A lone tryptophan sits in the helical surface we want to bind on FliS, a flagellar secretion chaperone from Alphaproteobacteria. Our minibinder has 64 residues and meets that surface with its second helix, where all the mutations below lie. The structures are computed, so read every effect on binding as a prediction rather than a measurement.

Target sequence: MHMQAVKSYQKTSNQDFIQSASPEQVVHFLLSQLKSELNKLNSCIQNKDMSGKADSMTKVLMNIHVLGTSLDFEKGGVIATNLFQLYEHIRLVSIKASQENNHDILKSALTVASEIEDAWKSLIELSK

Starting binder, our first lead: MTLKELIIEIAELLKKSGDKNEMLFFLIQAIKIKLFYDKMDEEEQKEVIDYLKDYKKELEEKLQ

Backbone model:
Amino acid sequence: MHMQAVKSYQKTSNQDFIQSASPEQVVHFLLSQLKSELNKLNSCIQNKDMSGKADSMTKVLMNIHVLGTSLDFEKGGVIATNLFQLYEHIRLVSIKASQENNHDILKSALTVASEIEDAWKSLIELSK
Amino acid sequence: MTLKELIIEIAELLKKSGDKNEMLFFLIQAIKIKLFYDKMDEEEQKEVIDYLKDYKKELEEKLQ
């Protein structure tokens, strides 16, 4: 996991957390942010809130970019490849849902993001 | 037994094992399996279920 990319993206109000958090905790934080923005995107599509849709879509894409560029394909191997493919699924589904104004398309992206977050949460629990 | 139930049981066994890398690897693969499972034909679905059942049995024997 590339902590430098995460730190430069999160230099605002979360900077103190990132400096003290383990790499696993930083990834979990980014996944919780992605899940939050996907839920906002879903609500904005449902409510026909076009300004909120554009804002949440931008944040979804930013979170996916940071998560994707944080992957270490040399050390991560198959895990990194699988995560990249799941992030691509979330990205493509989110774009399609936004373009079609169809929040039902987002269901698989929300499920995948939630399950990746739960996997990271389980990893953090084992590290204690 | 459903795919979802089988994945949950395997995840619990991996938690007990304490092997962080094997648990993370399985959880991420399970997400991919669940995402595509309904698009598999009946024979492919059976192969997935049989594989997961065999893997679960191996974990149970390892942990006793």

Q: Would I28H/L35S strengthen the binder's predicted grip?

A: No, it weakens it greatly. In the starting binder, Ile28 rests against the target's Asn82 and Leu83, and Leu35 against its His89 and Val112. The variant has no reliable placement. Both mutations trade hydrophobic packing for polarity, and we cannot divide the blame.

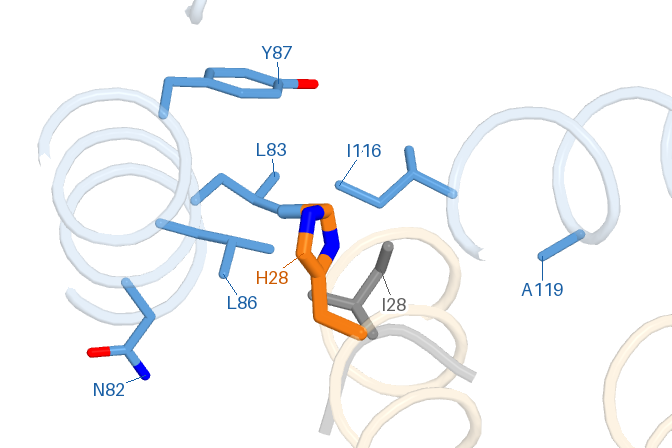
I28H near target Asn82, Leu83 and Ile116, with the old side chain gray, the new one orange and target residues blue. Dashes in these pictures mark polar contacts in a single prediction; the text counts only contacts that most of the models share.

Q: Does L35W make the binder less effective in the model?

A: Yes, far less, with no trustworthy pose. Tryptophan is hydrophobic but much bulkier than leucine, so the space by the target's His89 and Val112 may be too tight.

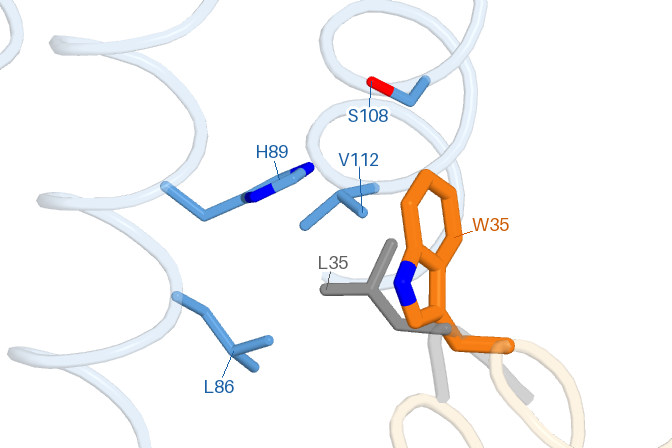
L35W beside target Leu86, His89, Ser108 and Val112.

Q: Does N21S/L35K cost us any predicted binding?

A: Yes, a great deal, and the pose is again uncertain. Binder Asn21 only grazes the target's Ile79, so suspicion falls on the charge replacing Leu35, although this pair cannot prove it. Every replacement of that leucine so far accompanies a large loss.

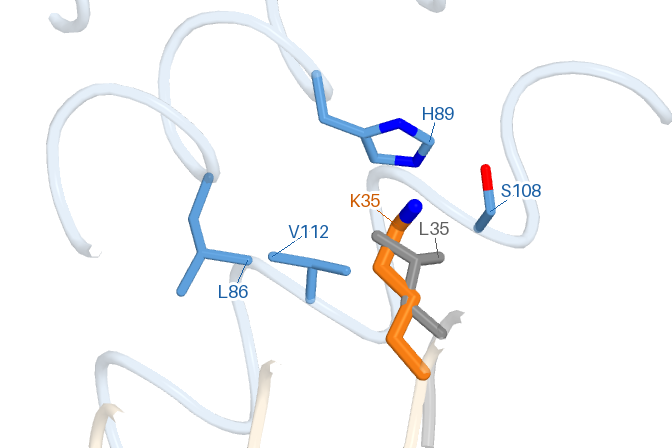
L35K beside target Leu86, His89, Ser108 and Val112.

Q: True or false: compared with the current lead, L24F changes predicted binding very little.

A: False; it improves greatly. Binder Leu24 lies against Ile79 and Trp120, the target's tryptophan. Phenylalanine keeps these and reaches Ala119 and Leu123, suggesting that the ring fills this hydrophobic patch better. Binder Ile28 also gains target Ile116, while Lys20 loses Leu123 and Met23 eases away from Ser122 and Leu126. We carry L24F forward.

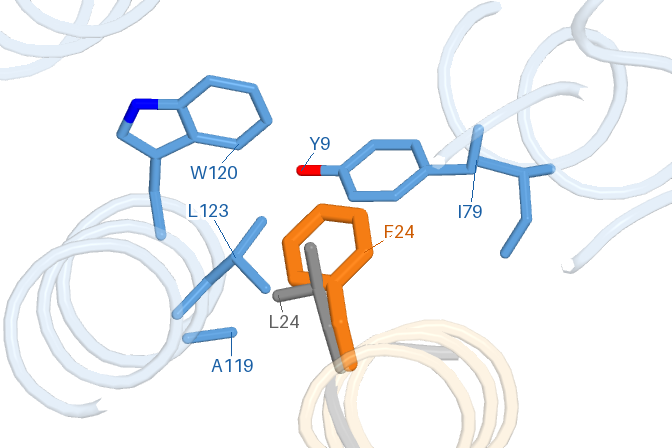
L24F among target Ile79, Ala119, Trp120 and Leu123, with the old binder overlaid on the new pose.

Q: Is K20P/N21E expected to raise or lower affinity?

A: It is expected to raise it, and both mutations join the lead. Contacts do not explain the gain: binder position 20 still leans on the target's Leu126, and position 21 still just brushes Leu123. Proline and glutamate both tend to suit a helix's beginning, which might help here.

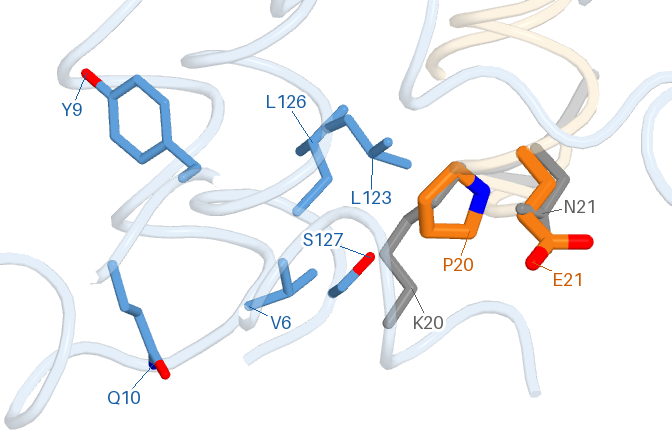
K20P/N21E near target Tyr9, Leu123, Leu126 and Ser127.

Q: Would F24Y/L27Y tighten the modelled grip?

A: No, it loosens it sharply, leaving no dependable pose. One mutation adds a hydroxyl to the ring nestled by the target's Trp120; the other puts a large ring where binder Leu27 meets target Ala119. A buried polar group, crowding or both could be responsible.

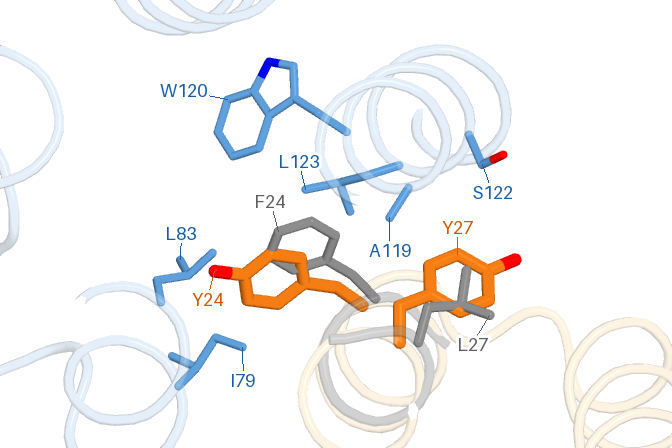
F24Y/L27Y overlaid on the earlier pose, near target Ile79, Ala119, Trp120 and Leu123.

Q: Does M23E render the binder less effective, as predicted?

A: Yes, less effective. Binder Met23 only skims the target's Leu126, and glutamate skims that residue and Ser122. Binder Ile28 also slips off target Ile79. These small changes explain little, though a charge may be unwelcome beside the leucine.

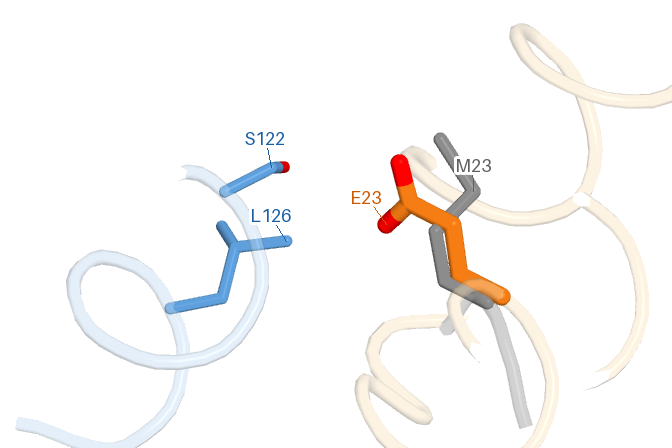
M23E next to target Ser122 and Leu126.

Q: Does I28T/K34M cost anything in computed binding?

A: Yes, heavily, and no convincing pose emerges. In the current lead, Ile28 fits among the target's Ile79, Asn82, Leu83 and Ile116, while Lys34 forms a salt bridge with its Glu115. Threonine offers less hydrophobic surface and methionine has no charge, so either could matter.

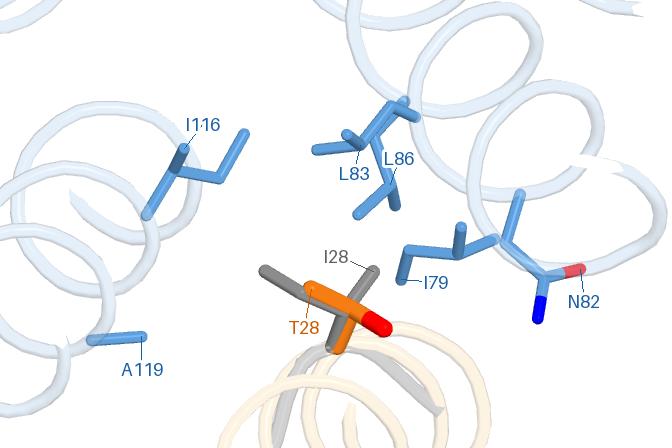
I28T overlaid on the earlier pose, among target Ile79, Asn82, Leu83 and Ile116.

Q: True or false: F25A leaves predicted binding much as it is in the current lead.

A: False; it improves, and F25A stays. Alanine touches the target's Ile79 just as phenylalanine does, while binder Ile28 loses that contact. The ring appears dispensable, but the contacts do not show why removing it helps.

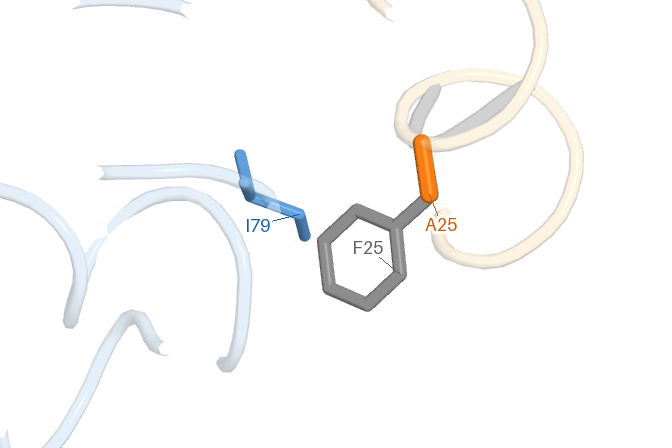
F25A beside target Ile79.

Q: Should we expect K39D to enhance affinity or reduce it?

A: We expect neither. Binder position 39 makes no lasting target contact as lysine or aspartate, which probably explains why reversing its charge matters so little. The lead keeps Lys39.

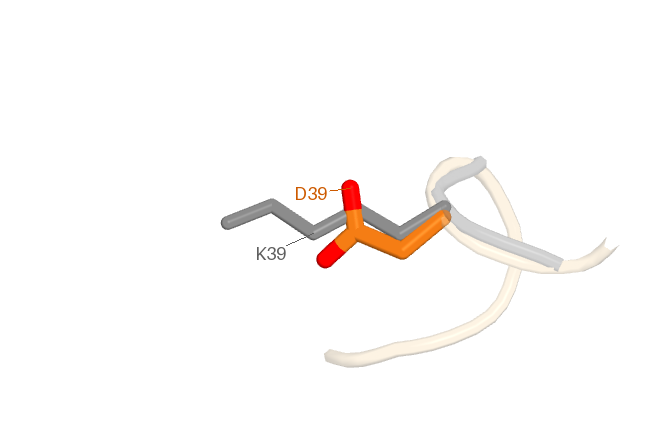
K39D, with no target residue near enough to draw.

Q: Would K32N strengthen the predicted hold on FliS?

A: No, it weakens it greatly. Binder Lys32 hydrogen-bonds to the target's Asn82 and Gln85. The variant adopts a different pose, with asparagine bonding to the backbone of target Ile79 and resting against Ile79 and Leu83. Lysine's long reach may help hold the original arrangement.

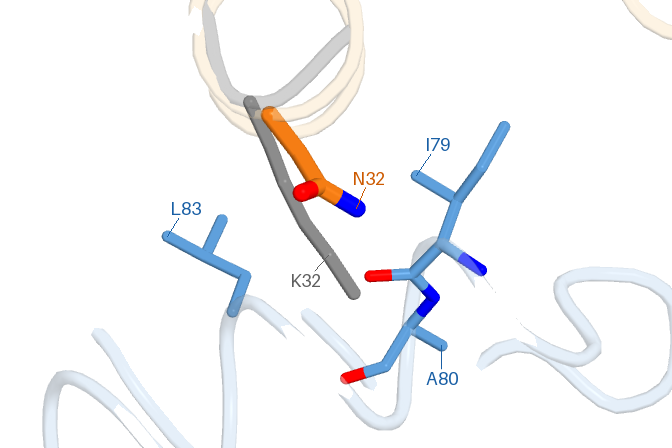
K32N near target Ile79, Ala80 and Leu83, with the old binder overlaid on the new pose.

Q: Does E21Q make the modelled binder less effective?

A: No, it is about equally effective. In the current lead, Glu21 now lies against the target's Met3 and Gln4, hydrogen-bonding to the latter's backbone. Glutamine gives these up and merely grazes Ile79 and Leu123, so those contacts seem to contribute little. Glu21 remains.

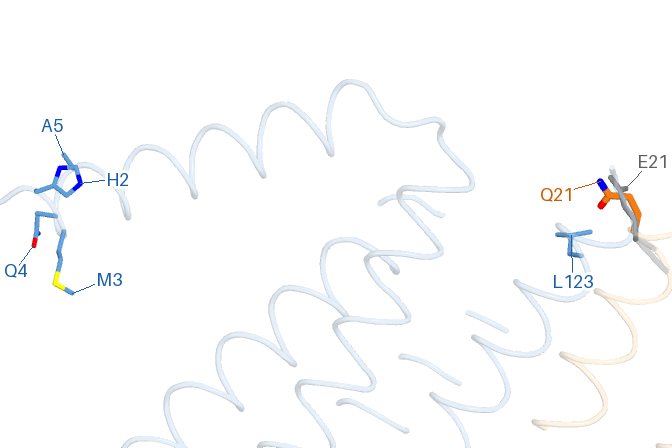
E21Q near target Met3, Gln4 and Leu123.

Q: Is there a price in predicted binding for L27P?

A: Yes, a steep one. Binder Leu27 covers the target's Ala119, which proline hardly reaches. Proline also lacks the backbone hydrogen that a helix needs this far from its start, so distortion is plausible.

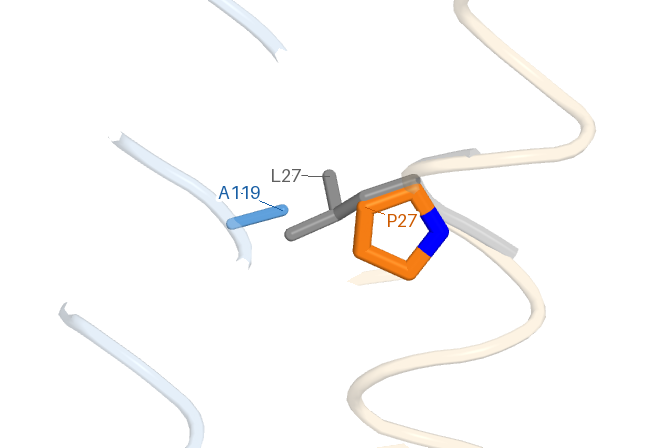
L27P opposite target Ala119.

Q: True or false: I31A makes little difference to the current lead's computed binding.

A: False; it deteriorates. Binder Ile31 spans the target's Leu86, Val112, Glu115 and Ile116, and alanine retains only Glu115. Binder Ile28 picks up target Ala119, apparently too little to replace the lost hydrophobic packing.

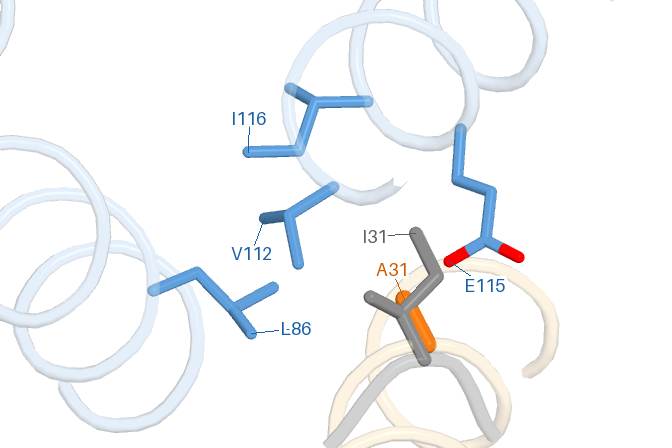
I31A among target Leu86, Val112, Glu115 and Ile116.

Q: Is I31V expected to help affinity or harm it?

A: Neither, by prediction. Valine loses the target's Ile116 but keeps Leu86, Val112 and Glu115, and binder Lys32 gains contact with Leu86. Unlike alanine, it seems large enough for this site. The lead retains Ile31.

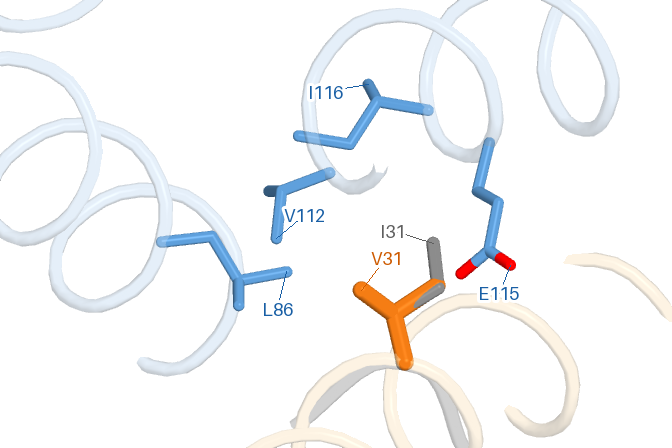
I31V among target Leu86, Val112, Glu115 and Ile116.

Q: Would E21Q/F24H give a firmer predicted grip?

A: No, a far weaker one, without a credible pose. Because E21Q alone changes little, F24H is the likely cause. Binder Phe24 is surrounded by the target's Ala5, Ile79, Ala119, Trp120 and Leu123, a nonpolar setting that probably suits histidine's smaller, polar ring poorly.

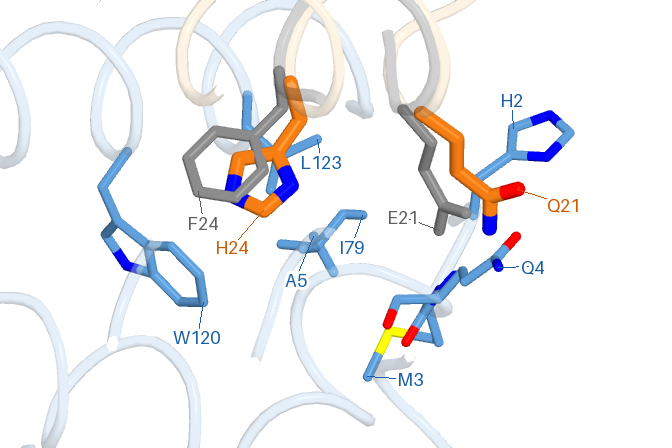
E21Q/F24H overlaid on the earlier pose, near target Gln4, Ile79, Trp120 and Leu123.

The best design overall carries K20P/N21E/L24F/F25A. It is predicted to bind far better than the starting binder, with a confidently modelled interface.

Final binder: MTLKELIIEIAELLKKSGDPEEMFAFLIQAIKIKLFYDKMDEEEQKEVIDYLKDYKKELEEKLQ

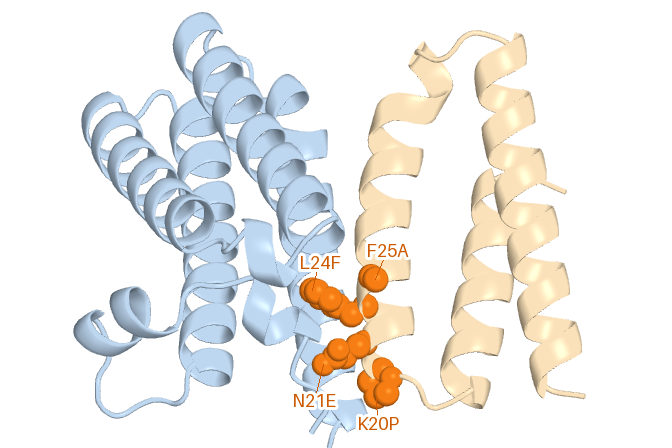
The final complex, with the target pale blue, the binder pale orange and side chains that differ from the start as orange spheres.

So what does this target want? The predictions favor a helix with a well-fitted hydrophobic face: binder Phe24 against target Trp120 and its neighbors, Leu27 over Ala119, Ile28 by Leu83 and Ile116, isoleucine or valine at 31 by Leu86 and Val112, and Leu35 by His89 and Val112. Alongside, they favor Lys32 reaching target Asn82 and Gln85. Keeping Lys34 opposite target Glu115 is prudent, though neither it nor Ile28 is tested alone. At the helix's start, they favor Pro20 with Glu21 or Gln21, methionine over glutamate at 23, and alanine over phenylalanine at 25.

They argue against polar replacements on the hydrophobic face, tryptophan at 35, alanine at 31, proline at 27 and shortening Lys32 to asparagine.